# A minibinder against a periplasmic heavy metal sensor

The surface this binder covers is a long, mostly helical face of a bacterial periplasmic heavy metal sensor. Nonpolar side chains run along it, mixed with glutamines and charged residues, and a short loop exposes its backbone at one end.

Target sequence: MQQQRTIGLKPEQRTTITRAIQEFQTKVLDLQWQMQDETQRLTELLDKPAVDQTAALAQIDKLLAVERDVKRAHIGLLIQIKNNLTADQQARLRQVSSP

The binder has 85 residues and lays two helices against this face.

Starting binder sequence: MPSERREELQEAIEAASEQFKEMVEEFRERREEREERAKDPNNPNPIRDAILAIIDRRLERMLIRFFAAFHNLLIDIALDFPEEE

Backbone model:
Amino acid sequence: MQQQRTIGLKPEQRTTITRAIQEFQTKVLDLQWQMQDETQRLTELLDKPAVDQTAALAQIDKLLAVERDVKRAHIGLLIQIKNNLTADQQARLRQVSSP
Amino acid sequence: MPSERREELQEAIEAASEQFKEMVEEFRERREEREERAKDPNNPNPIRDAILAIIDRRLERMLIRFFAAFHNLLIDIALDFPEEE
Repeated sequence: MQQQRTIGLKPEQRTTITRAIQEFQTKVLDLQWQMQDETQRLTELLDKPAVDQTAALAQIDKLLAVERDVKRAHIGLLIQIKNNLTADQQARLRQVSSP
Repeated sequence: MPSERREELQEAIEAASEQFKEMVEEFRERREEREERAKDPNNPNPIRDAILAIIDRRLERMLIRFFAAFHNLLIDIALDFPEEE
């Protein structure tokens, strides 16, 4: 009935993927706190009657760096999963994900 | 879902999905609030809130794209086990 959805993960692969997801969650949580902190610092700079443009733009660069790190964490997790799968498992995954 | 190893992977995926949902909701709510504050005539700093809303909108869009791409993949991985009729 749903056998085309079966990737055929071995127990060791399930454990490795679980750990990778958990490490990813921890990293993204830290990045989320960084986003909140860097946004608050920008808010304080923009709250002044005369805004220091150099400081504000430098703070925007820090927020962009956090955004980059979030993208890297997501893509990094996908690469870890891909490298943990055999070619046949990857082919089944594309078929399940593709519509 | 009854197996212990499947349970651990499913729990990790569900926790990651919930974390993403919470992040998207946080940025969306902050963006909407800041957009409304930027239009509020009693707001002493409407330009600040407009700038922050632009930033929150970009971050919200990034998170939505990654959540949509990851959610289906991670769910398919979580449901992987032999089935027999």

All structures and effects on binding here come from computation, not measurement. Each variant alters the current lead, meaning the best binder so far, and is compared with it.

## The second helix and the target's acidic residues

Carrying R to K at position 48 and R to S at position 58, the modelled complex appears more stable than with the starting design. Binder K48 preserves the salt bridge to target D47. Binder R58 pairs with target E67 but also sits near the positive target K71; serine gives up the pairing and removes the like charge. Relief of repulsion may explain the gain, though neither change is tested alone. This variant becomes the current lead.

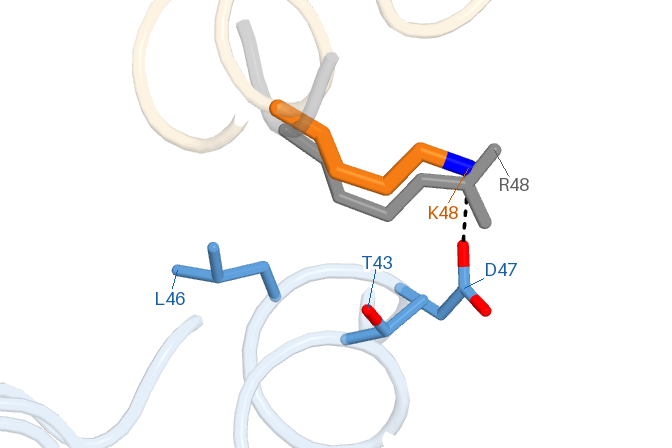
R to K at position 48, with the old side chain gray, the new one orange, and target T43, L46 and D47 blue. In every panel, a dashed line is a polar contact in that particular model; some don't hold up in repeat predictions, and the text doesn't count them.

The variant with R to K at position 6, L to F at position 52 and E to N at position 85 underperforms the current lead in predicted binding. Binder F52 adds target T39 and T43 to leucine's contacts, but binder K6 lets go of target R14, and binder N85 holds no lasting contact. Wider coverage at one spot need not improve the whole, and the changes are dropped.

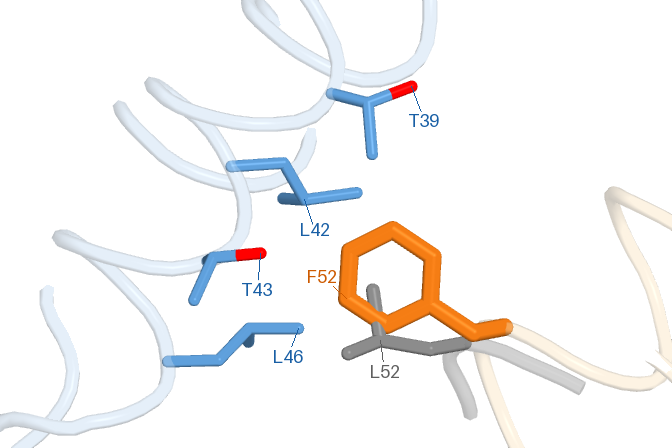
L to F at position 52, beside target T39, L42, T43 and L46.

## Around the target's N-terminal end

For Q to M at position 19 with D to E at position 80, the computed outcome is about flat for binding. Methionine trades a hydrogen bond to the backbone of target Q25 for packing across target Q25, V28 and L29. Binder D80 hydrogen bonds to the backbone of target I7, G8 and L9, whereas the longer glutamate pairs with target R92. These exchanges may cancel, and the lead stays.

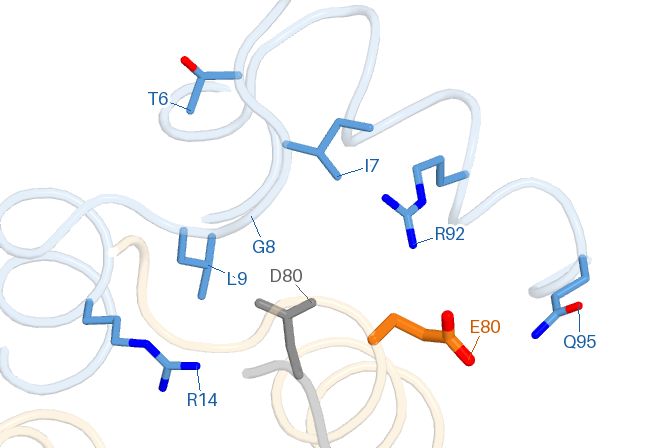
D to E at position 80, with target T6 through L9, R14 and R92.

With R to L at both positions 5 and 6, the binder is expected to attach about as firmly as the lead. Binder L5 settles against target P11, which the arginine only grazes, and binder L6 keeps the contact with target R14. Neither arginine seems essential, but the leucines are not carried forward.

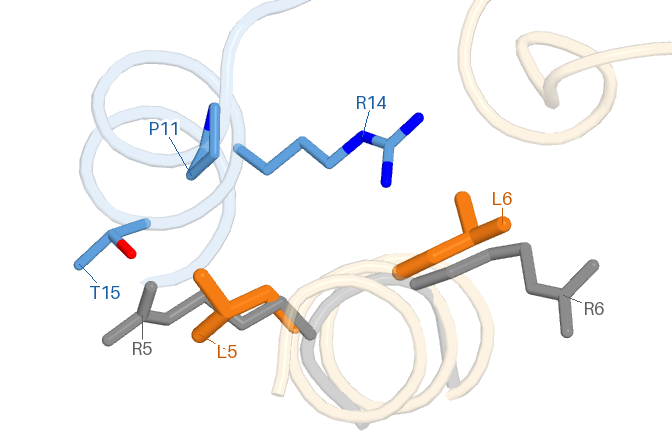
R to L at positions 5 and 6, near target P11, R14 and T15.

## The middle of the interface

The next variant combines A to T at position 16, F to I at position 66, N to A at position 72 and L to K at position 79, and the predicted verdict is stabilizing. Binder T16 rests on target F24, where alanine meets target Q25. Binder I66 keeps target H74 but releases target K71, while binder F20 shifts from target H74 to V28. Positions 72 and 79 end up without steady contacts, so central repacking is a plausible cause. All four changes are kept.

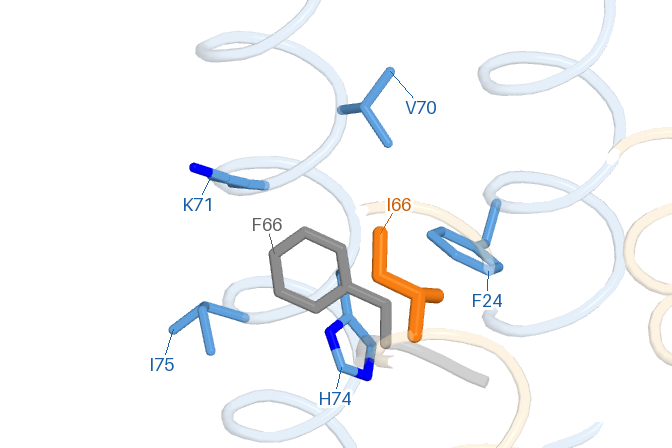
F to I at position 66, among target F24, V70, K71, H74 and I75.

Against the target, the variant with R to L at position 34, M to D at position 62 and L to K at position 73 is predicted to perform far worse than the lead. Binder M62 lies across target E67, V70 and K71. Aspartate forms a salt bridge to that lysine, but loses the valine and brings negative charge near the glutamate. Binder K73 leaves target L93 for L78 and S97, binder L34 makes no steady contact, and binder F20 loses target F24 and V28. Putting charges at nonpolar contacts probably contributes, and the variant is discarded.

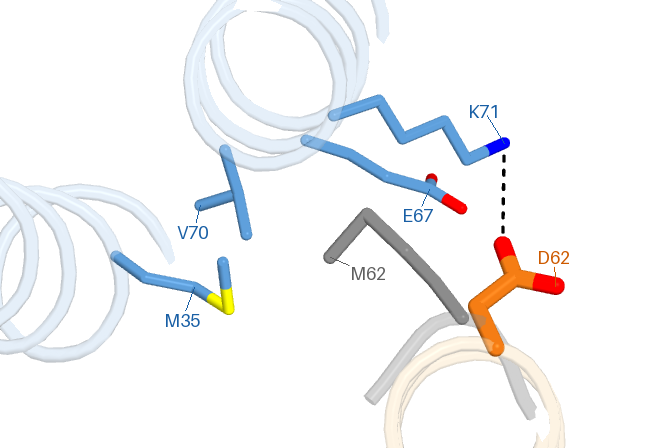
M to D at position 62, with target M35, E67, V70 and K71.

## Along both helices and their adjoining loops

Carrying Q to M at position 19 and D to E at position 80, now on the updated lead, the modelled complex appears more stable. Binder M19 again covers target Q25, V28 and L29, while binder E80 leaves the target loop and R14 for target R92 and V96. This pair is neutral in the earlier background, but here binder Q19 has no hydrogen bond to surrender, which may tip the balance. Both changes join the lead.

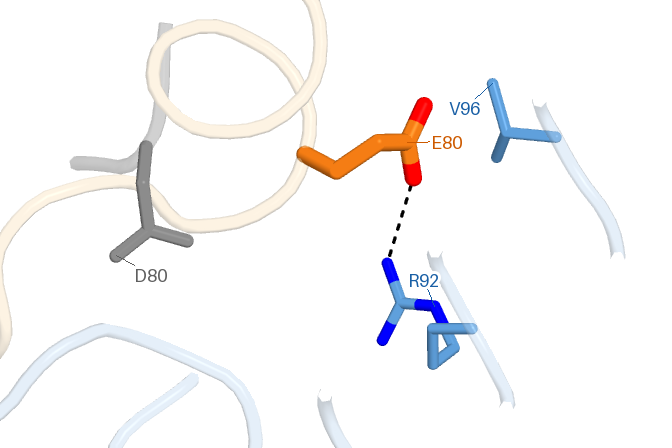
D to E at position 80, near target R92 and V96, with the old binder overlaid on the new pose.

With R to Y at position 30, R to M at position 34, L to F at position 52 and M to F at position 62, predicted binding falls far below the lead's. Binder Y30 loses arginine's hydrogen bond to target Q36, and binder M34 finds no partner. Binder F52 adds target T39, while binder F62 moves from target E67 and V70 toward H74 and I75. Binder F20 and I55 also lose packing, suggesting that the bulky rings disturb the fit. None is kept.

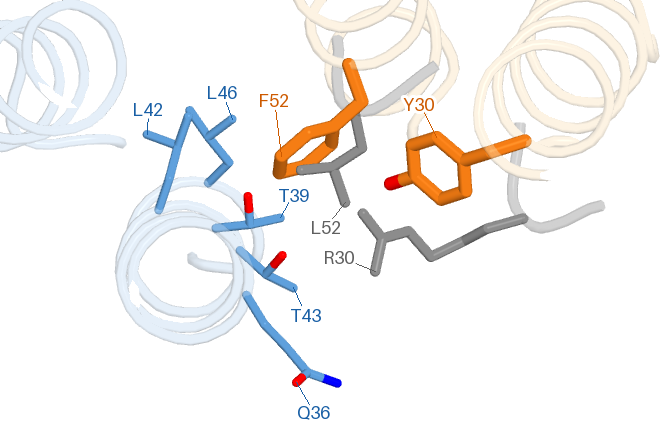
L to F at position 52 and R to Y at position 30, with target Q36, T39, L42, T43 and L46.

For R to Y at position 34, N to E at position 45 and E to N at position 83, the computed outcome is negative for binding. Binder N83 gains target R14 as binder L9 loses it, and binder Y34 only brushes target T43. Binder E45 loses asparagine's light contact with target L46 and D47, perhaps through repulsion between the acids. These small shifts offer no clear explanation, and the lead stands.

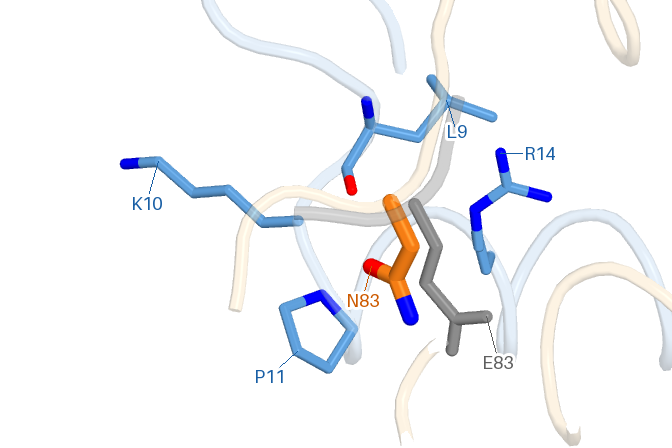
E to N at position 83, near target L9, K10, P11 and R14.

With I to T at position 13 and F to L at position 27, the binder is expected to hold on with roughly equal firmness. Either residue at position 13 merely skims target I21. Binder L27 loses the ring's contact with target M35, so that contact may be dispensable. The lead is unchanged.

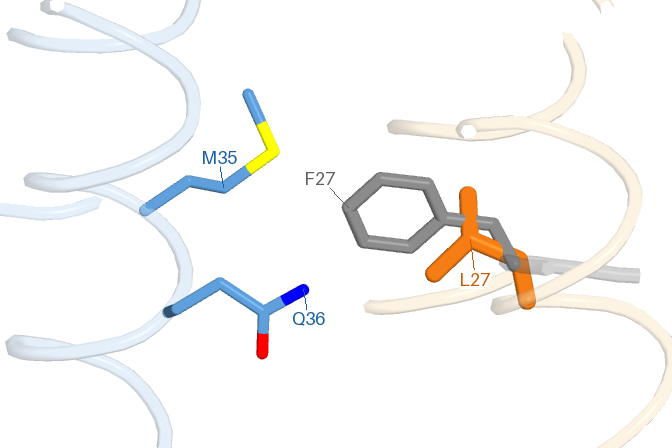
F to L at position 27, beside target M35 and Q36.

The next variant pairs F to N at position 20 with I to V at position 55, and the predicted verdict is strongly destabilizing. Binder F20 sits against target F24 and V28, a nonpolar patch that the small, polar asparagine fails to cover. Valine, one carbon smaller than isoleucine, loosens the contact with target I60. Either loss of hydrophobic packing could be costly, and both changes are dropped.

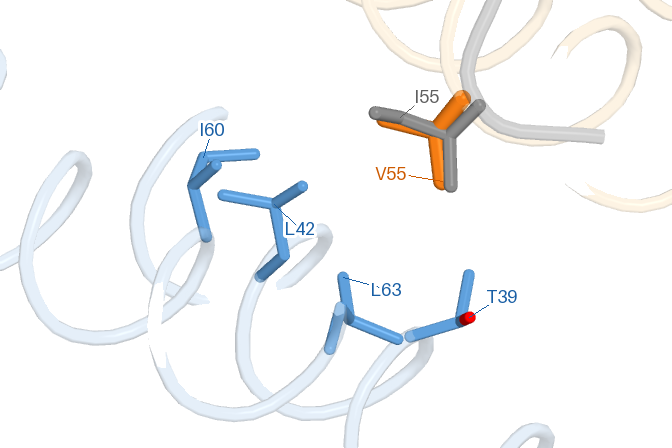
I to V at position 55, with target T39, L42, I60 and L63.

The variant with F to L at position 27, R to N at position 30, F to Y at position 81 and P to A at position 82 is predicted to perform worse than the lead. Binder F81 nestles among target I7, G8, L9, Q89 and L93; tyrosine keeps little of this, perhaps because its hydroxyl fits poorly. Positions 27 and 30 lose target M35 and Q36, respectively, while position 82 has no steady partner either way. The costs cannot be separated, and the lead remains.

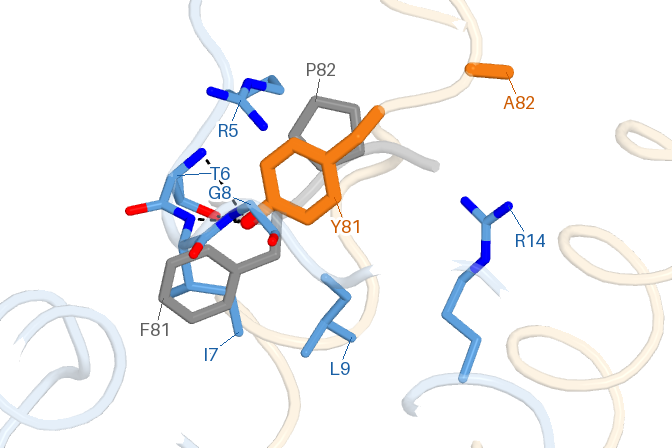
F to Y at position 81 and P to A at position 82, near target R5 through L9 and R14, with the old binder overlaid on the new pose.

## The central patch and its flanks

Carrying T to A at position 16 and E to A at position 83, the modelled complex appears less stable than the lead's. Alanine at 16 loses target F24, and binder F70 comes away from target I21. Since position 83 has no steady contact before or after, the missing threonine is the likelier cause. Neither change is adopted.

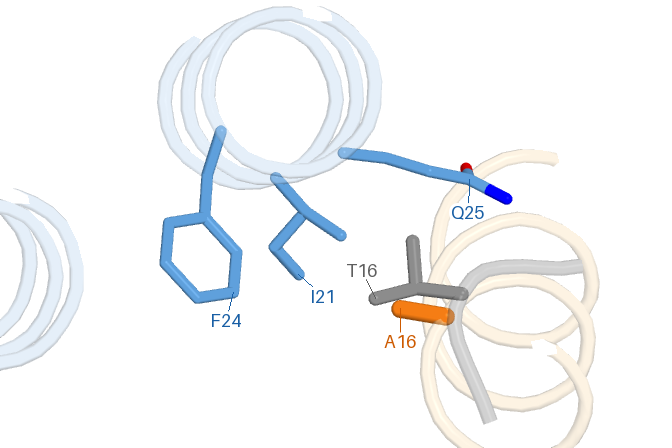
T to A at position 16, facing target I21, F24 and Q25.

The variant with R to L at position 5, L to Q at position 59 and A to N at position 69 outperforms the lead in predicted binding. Binder L5 maintains contact with target P11, and binder Q59 keeps target M35 while also reaching E67. Binder N69 packs against and hydrogen bonds to target H74, which alanine hardly reaches. That bond is a plausible contributor, but no variant isolates it. All three changes go forward.

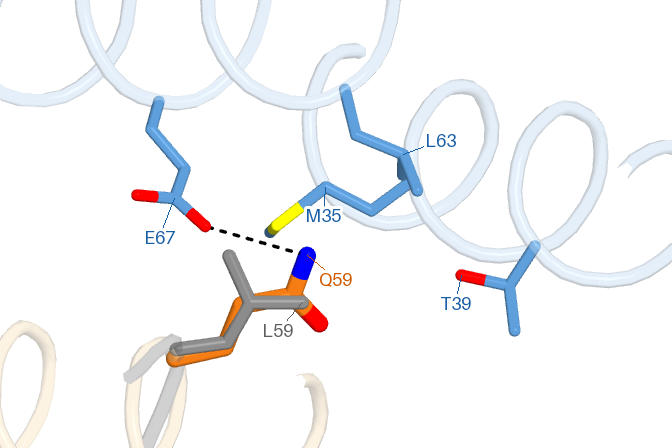
L to Q at position 59, with target M35, T39, L63 and E67.

For L to I at position 9, F to W at position 70 and P to A at position 82, the computed effect on binding is negative. Binder I9 sits more closely on target I17, T18 and I21, and binder A82 loses a faint contact with the target loop. Binder W70 meets the same target I21, F24 and L77 as phenylalanine, but binder L74 loses target I21, hinting at crowding by the larger ring. The variant is set aside.

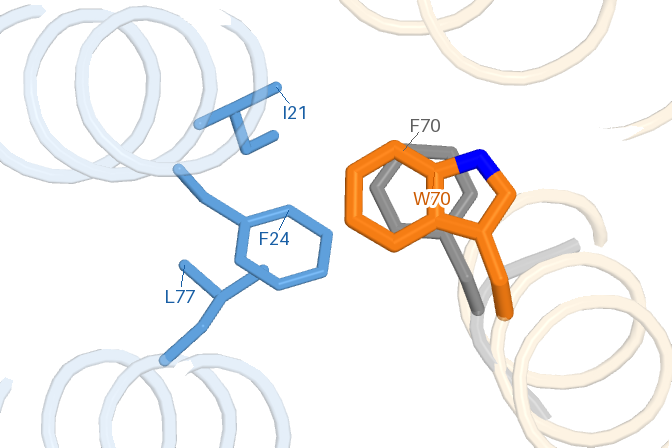
F to W at position 70, against target I21, F24 and L77.

With R to Y at position 6 and A to L at position 15, the binder is expected to attach about as firmly as before. Tyrosine lies more fully against target R14, while leucine, like alanine, only grazes target Q25. Extra bulk at these edges seems to add little, and the lead stays.

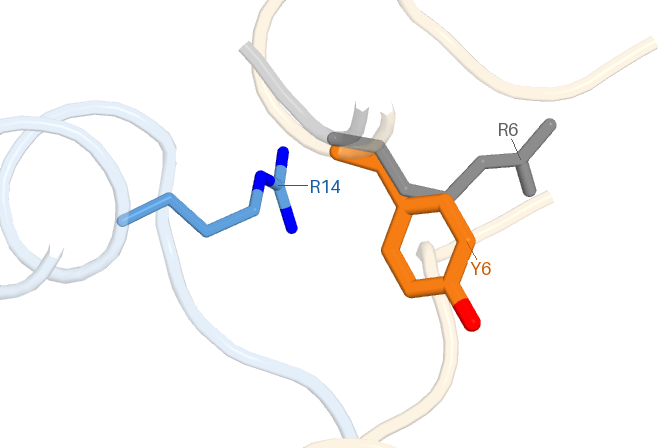
R to Y at position 6, beside target R14.

The next variant brings R to Q at position 6, N to D at position 45, Q to L at position 59 and E to R at position 84, and the predicted verdict is neutral. Binder Q6 gains a hydrogen bond to target R14, binder D45 loses one to the backbone of target L46, and binder R84 leaves target R5. Binder L59 touches target M35 and E67 just as glutamine does. Gains and losses may offset, and the changes are not kept.

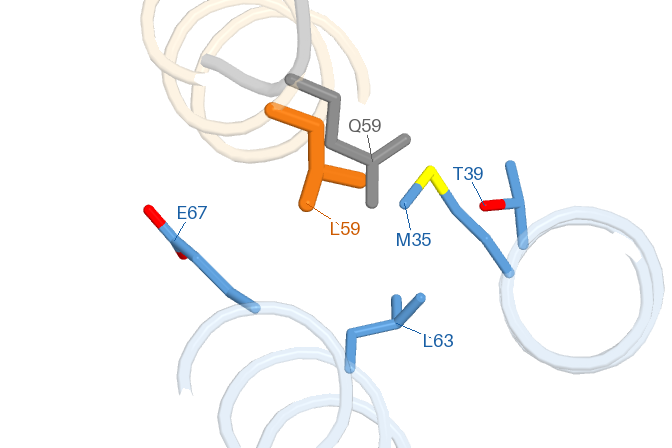
Q to L at position 59, with target M35, T39, L63 and E67.

## The whole interface

The best design overall is the lead formed by the changes at positions 5, 59 and 69, and its predicted binding is far better than the start's, with a confidently modelled interface. Its new residues are L5, T16, M19, K48, S58, Q59, I66, N69, A72, K79 and E80.

Final binder sequence: MPSELREELQEAIEATSEMFKEMVEEFRERREEREERAKDPNNPNPIKDAILAIIDRSQERMLIRIFANFHALLIDIAKEFPEEE

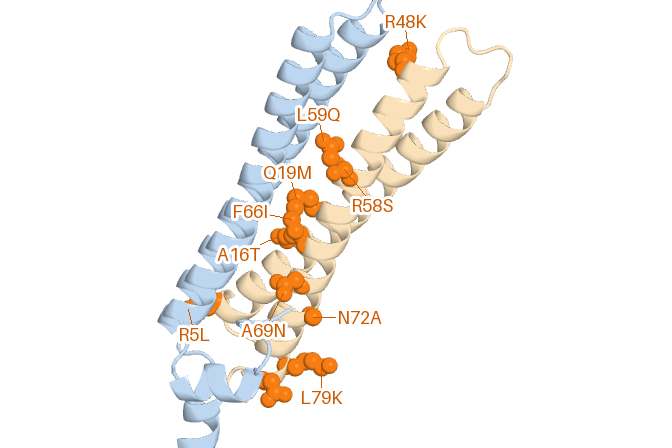
The final complex, with the target pale blue, the binder pale orange and side chains that differ from the start as orange spheres.

The predictions favor a closely fitted, largely nonpolar center, although grouped changes make each residue's role an inference. Binder F20 and F70 supply aromatic rings around target F24, with threonine at 16 alongside. Flexible methionines suit binder positions 19 and 62, aliphatic L52 and I55 cover one end of the site, and F81 covers the other. Around them, the favored designs give polar binder residues specific partners: K48 with target D47, N69 with target H74 and E80 with target R92, while position 58 is small and uncharged.

Binder positions 5, 6, 13, 15 and 27 appear more forgiving. The predictions argue against variants that put a small polar residue at 20, an acid or a ring at 62, or larger aromatics at 52, 70 and 81. On this surface, they favor matching the existing shape over adding bulk.